Designing a nanobody against a Kordiimonadales Hpt domain-containing protein

Our target was an Hpt domain-containing protein from Kordiimonadales. The site was a mostly helical surface, where acidic side chains lay alongside hydrophobic ones.

Here is the target sequence: MMTDVPTFDPDPFERIKADVGEETARVLMASFRAEVEDALEALFAHHDGGNWALLDVESHALKSTARTFGALALGEAAERVEKEAEAGGVSEEAMAMLRETIIATLEATT

And here is the starting nanobody: QVQLVESGGGLVQAEGSLRLSCLVSGDISSINLMGWYRQAPGKQREFVARISSSGKINYADSVRGRFTISKDNSKKTLYLQMGSLQPEDTAVYYCRLIARGDYWGQGTQVTVSS

Every structure and every effect on binding came from computational prediction, and none was measured. Numbering runs sequentially along each chain, without an antibody scheme.

At the start, the binder's CDR1 laid I31 against target I103 and L106, and L33 against target L40 and E41. In CDR2, K56 formed a salt bridge with target E41, while binder Y37, R50 and R96 converged on target D48. In CDR3, I98 rested on target F44 and R99, and R100 paired with target E107.

1. Predicted binding strength for the L33R+S52G+G101H variant was far lower than for the starting design, which remained our working design. The complex could not be modelled reliably. Binder S52 and G101 had contributed little contact, whereas L33 had leaned on target L40. A charge at that hydrophobic spot was a plausible culprit, though the three mutations were not separated.

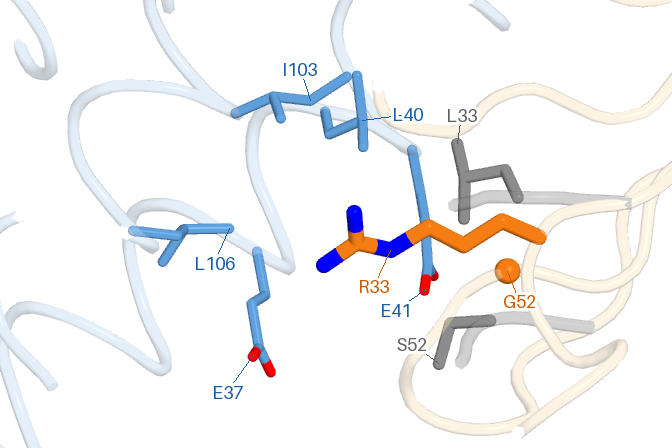
L33R+S52G near target E37, L40, E41, I103 and L106, with old side chains gray, new ones orange and target residues blue. Throughout, dashed lines are the polar contacts of just the one model drawn; only those that persist from model to model count as bonds in the text.

2. Under N58K+A99S, predicted affinity rose, and this became the working design. In CDR2, N58 had only grazed target E41, but the longer, positive lysine formed a salt bridge with it. In CDR3, position 99 lost its backbone hydrogen bond to target R99. Elsewhere, binder S29 and S54 gained hydrogen bonds to target E107 and E37 respectively, while binder Y37 and R50 let go of target D48. The benefit may have come from this wider rearrangement as well as the new charge pair.

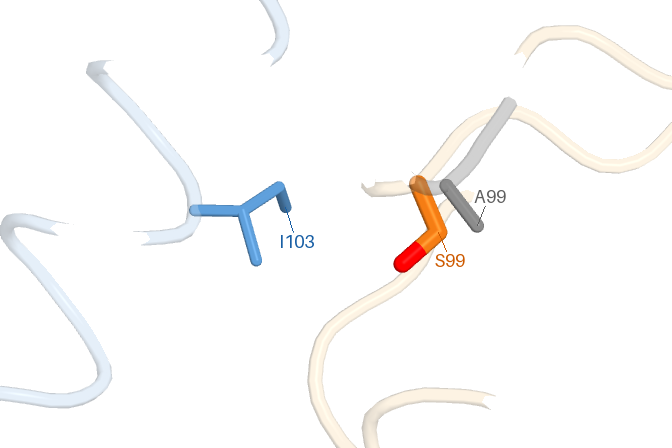
A99S beside target I103.

3. K56G+S99Q likely made the binder looser than the working design, according to the prediction. Glycine removed the salt bridge that K56 in CDR2 now made with target D38, and glutamine at 99, like serine, only brushed the target. Contacts shifted elsewhere too, with binder S29 and S53 losing hydrogen bonds. Binder R50 moved from target E41 to D38, apparently without making up the loss.

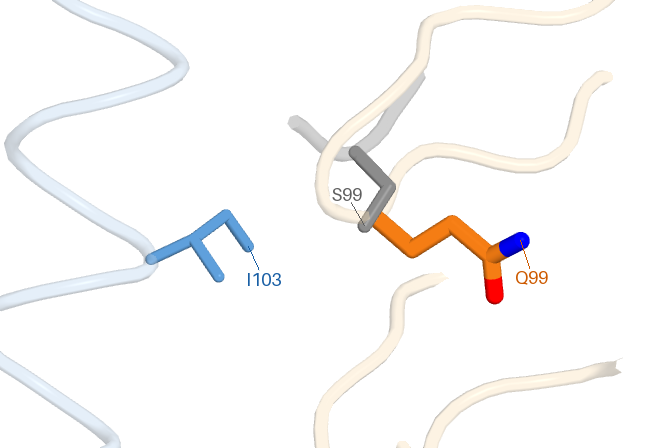
S99Q beside target I103.

4. I31V+G101N, compared with the working design, produced looser predicted binding. The valine in CDR1 still met target I103, L106 and E107, and binder position 101 stayed peripheral. However, CDR2 lost hydrogen bonds to target E37 and packing against E41. Perhaps the shorter side chain changed how the binder sat, but the local contacts did not explain the drop.

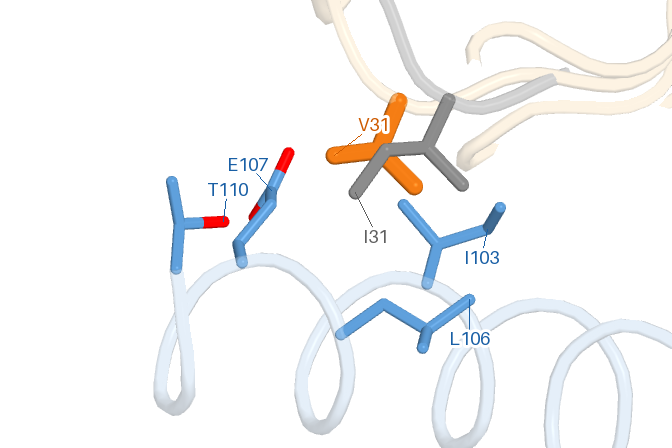
I31V among target I103, L106, E107 and T110.

5. Computed binding strength for the I31K+S53Y variant was far below that of the working design, and no dependable binding arrangement emerged. Lysine brought a charge to where binder I31 had met target I103 and L106. Tyrosine put a large ring where the small S53 of CDR2 had hydrogen-bonded to target E37. Either could have spoiled the fit.

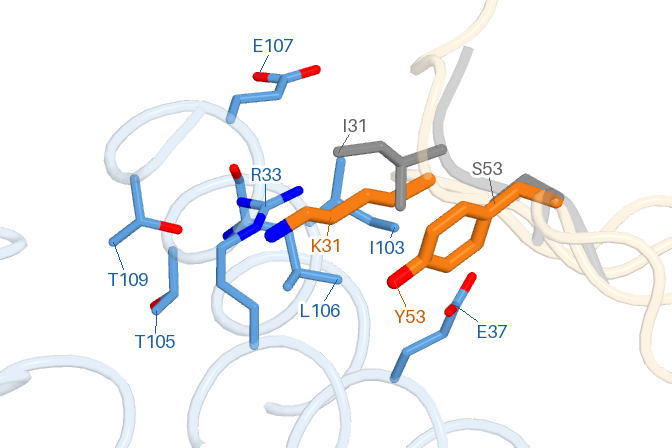
I31K+S53Y laid onto the earlier design's pose, with target R33, E37, I103, T105, L106, E107 and T109.

6. Under S29Y+R96N, modelled affinity fell sharply, and the binder's placement became uncertain. S29 in CDR1 had hydrogen-bonded to target E107, and R96 in CDR3 had paired with target D48. A short, neutral asparagine could not preserve that salt bridge, and the tyrosine may have been too bulky for the serine's place.

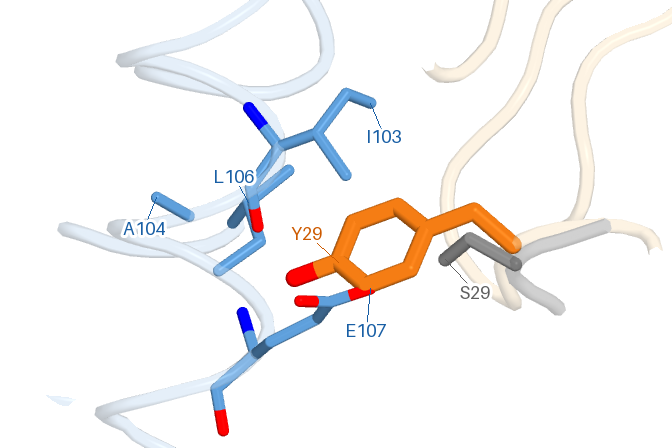
S29Y laid onto the earlier design's pose, near target I103, A104, L106 and E107.

7. S29N+R100S was predicted to make a far looser binder than the working design. There was no trustworthy complex to inspect, but both original residues had engaged target E107. Binder R100 had also lain against target I103, so shrinking it to serine probably sacrificed packing along with the charge.

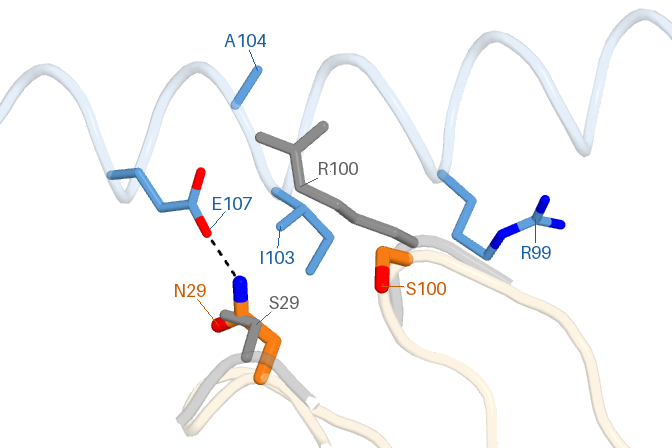
S29N+R100S near target R99, I103, A104 and E107.

8. S54R+R100K produced about the same predicted binding as the working design and was not kept. The lysine in CDR3 preserved arginine's backbone hydrogen bond to target R99, its contact with I103 and its salt bridge with E107. In CDR2, R54 traded serine's hydrogen bonds to target E37 for packing along that helix and a salt bridge with target D38. An added charge pair thus brought no net gain in this combination, possibly because it displaced useful bonds.

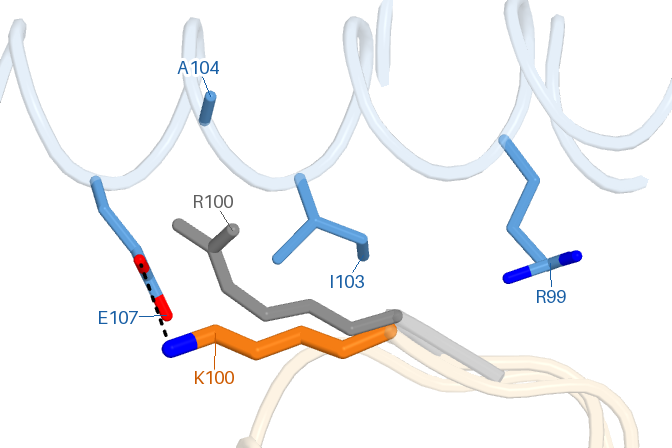
R100K near target R99, I103, A104 and E107.

9. Expected binding strength for the I31V+S53E variant was lower than for the working design. Valine again kept isoleucine's partners, and binder K58 again lost its packing against target E41. The new glutamate in CDR2 made a backbone hydrogen bond to target E37 but set two negative charges close together. Repulsion was a reasonable suspect, although I31V had already appeared in a losing variant.

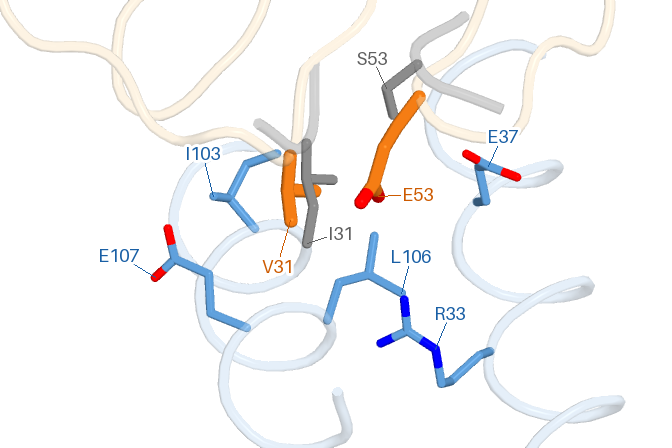
I31V+S53E with target R33, E37, I103, L106 and E107.

10. Under K58T+R100Y, predicted affinity moved upward, giving a new working design. Threonine gave up the CDR2 salt bridge to target E41, and tyrosine gave up the CDR3 one to target E107. Yet the tyrosine kept the backbone bond to target R99, spread across target E100, I103, A104 and E107, and hydrogen-bonded to E107. Its broader coverage of the helix probably outweighed the lost charge pairs.

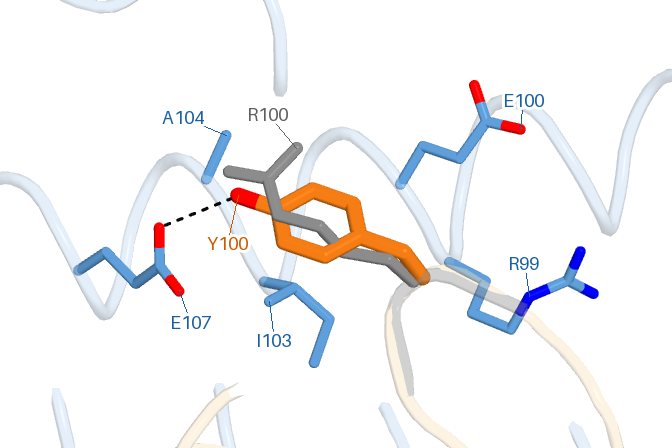
R100Y with target R99, E100, I103, A104 and E107.

11. L33F+G101R made the binder far looser than the working design in the prediction. In CDR1, L33 had been resting on target E41, whereas phenylalanine met target E37, L40 and I103, and binder S53 lost its hydrogen bond to E37. The arginine in CDR3 hardly reached target R99, though it brought a like charge nearby. The ring may have disturbed the neighbouring loop, so touching more residues was no guarantee of a better fit.

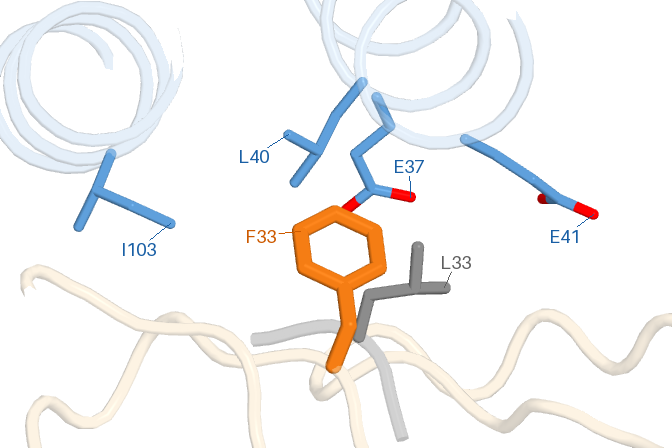
L33F among target E37, L40, E41 and I103.

12. S29Y+S54T+S99T, set against the working design, produced much looser computed binding, with no reliable placement on the target. Binder S29, S54 and S99 had hydrogen-bonded to target E107, E37 and R99 respectively, the last through a restored backbone bond. Larger side chains may have crowded these close approaches. S29Y had now featured in two large losses, though never alone.

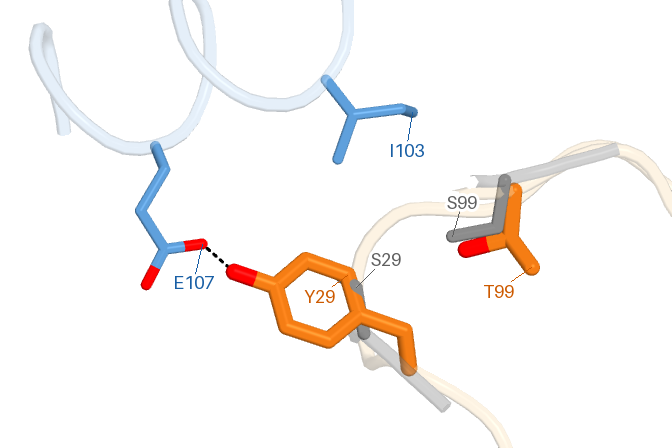
S29Y+S99T near target I103 and E107.

13. Predicted binding strength for the R50Q+K56E+R96H variant was far lower than for the working design, and the complex was left unresolved. Binder R50, K56 and R96 had formed salt bridges with target E41, D38 and D48 respectively. Stripping positive charge from opposite this acidic helix, and adding a glutamate, probably replaced attraction with repulsion.

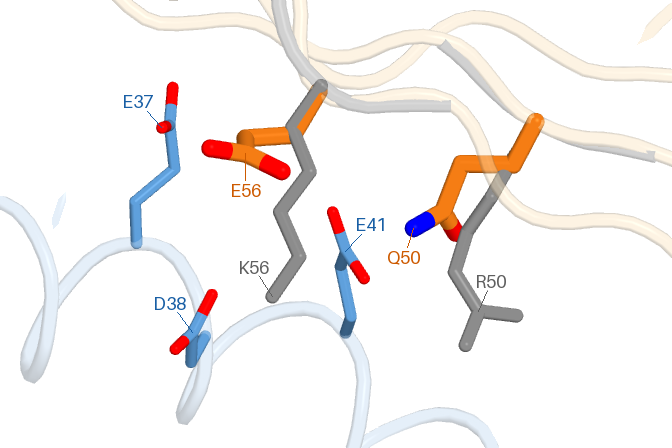
R50Q+K56E laid onto the earlier design's pose, with target E37, D38 and E41.

14. Under R50D+S52H, modelled affinity dropped steeply, and the binder found no convincing position. Both mutations lay in CDR2. Aspartate reversed a charge that had paired with target E41, while histidine added bulk where binder S52 had nestled against target E37. Repulsion, crowding or both could have been responsible.

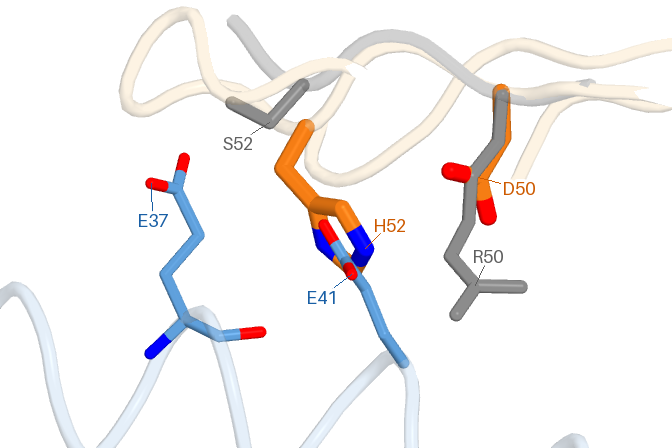
R50D+S52H laid onto the earlier design's pose, beside target E37 and E41.

15. I28V+R50T+T58K was predicted to make a far tighter binder, and it became the working design. Position 28 in CDR1 had no lasting target contact before or after. In CDR2, T50 largely withdrew from target E41, and the restored K58 took over the packing and salt bridge. Binder S99 lost its backbone bond to target R99. One reading was that target E41 was better served by lysine from 58 than by arginine from 50, but no mutation was isolated.

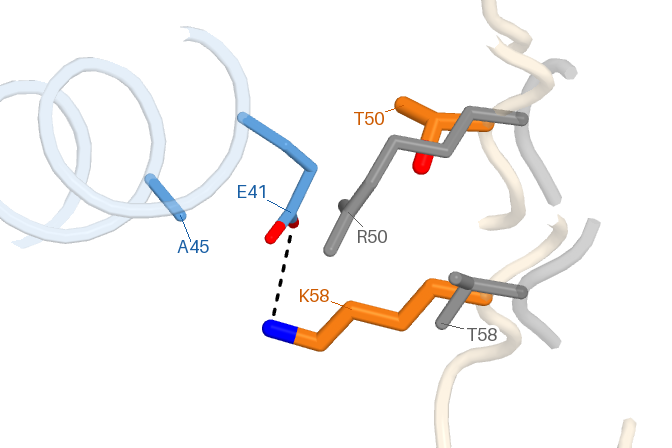
R50T+T58K near target E41 and A45.

16. T50Y+Y100N, compared with the working design, produced far looser predicted binding and no credible model of the complex. Asparagine removed the CDR3 ring that had covered target E100, I103, A104 and E107. The new tyrosine in CDR2 may also have crowded the pairing between binder K58 and target E41.

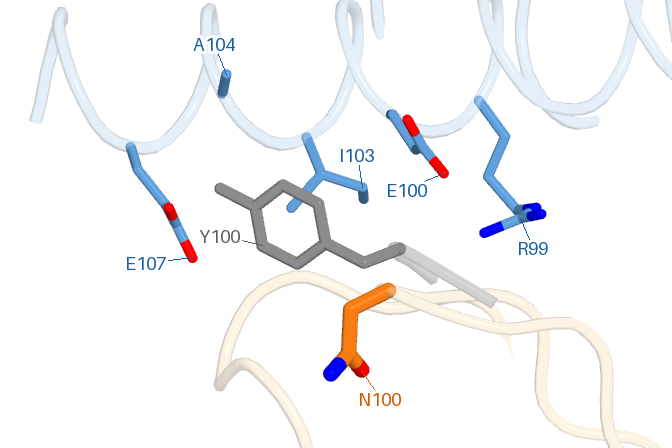
Y100N with target R99, E100, I103, A104 and E107.

The best design overall was variant 15, which carried I28V+R50T+N58K+A99S+R100Y relative to the start and was predicted to bind far more tightly.

Here is its sequence: QVQLVESGGGLVQAEGSLRLSCLVSGDVSSINLMGWYRQAPGKQREFVATISSSGKIKYADSVRGRFTISKDNSKKTLYLQMGSLQPEDTAVYYCRLISYGDYWGQGTQVTVSS

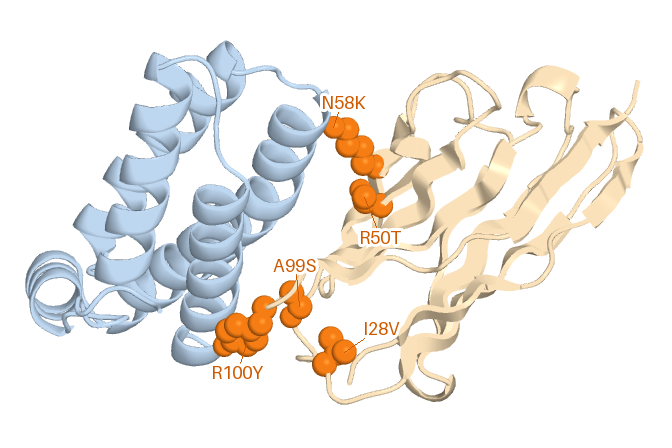
The whole final complex, with the target pale blue, the binder pale orange and side chains that differ from the start as orange spheres.

So what did this target want from a binder? Along its acidic helix, the predictions favored well-placed positive side chains: binder K56 for target D38, K58 for target E41 and R96 for target D48, with a modest threonine at binder position 50. They also favored small serines at binder positions 52 to 54 against target E37, and at 29 against target E107.

For packing, they favored binder I31 against target L106, L33 against target L40 and I98 against target F44. Binder position 100 did well with a long or aromatic side chain, and the best design had tyrosine there, lying across target I103 and its neighbours.

The predictions argued against acidic residues facing the acidic helix, charges at binder positions 31 and 33, rings at 29, 33, 50, 52 and 53, and short side chains at 100. Variants with I31V or a replacement for binder G101 also always fared worse. Because every variant combined mutations, each of these preferences remained an inference.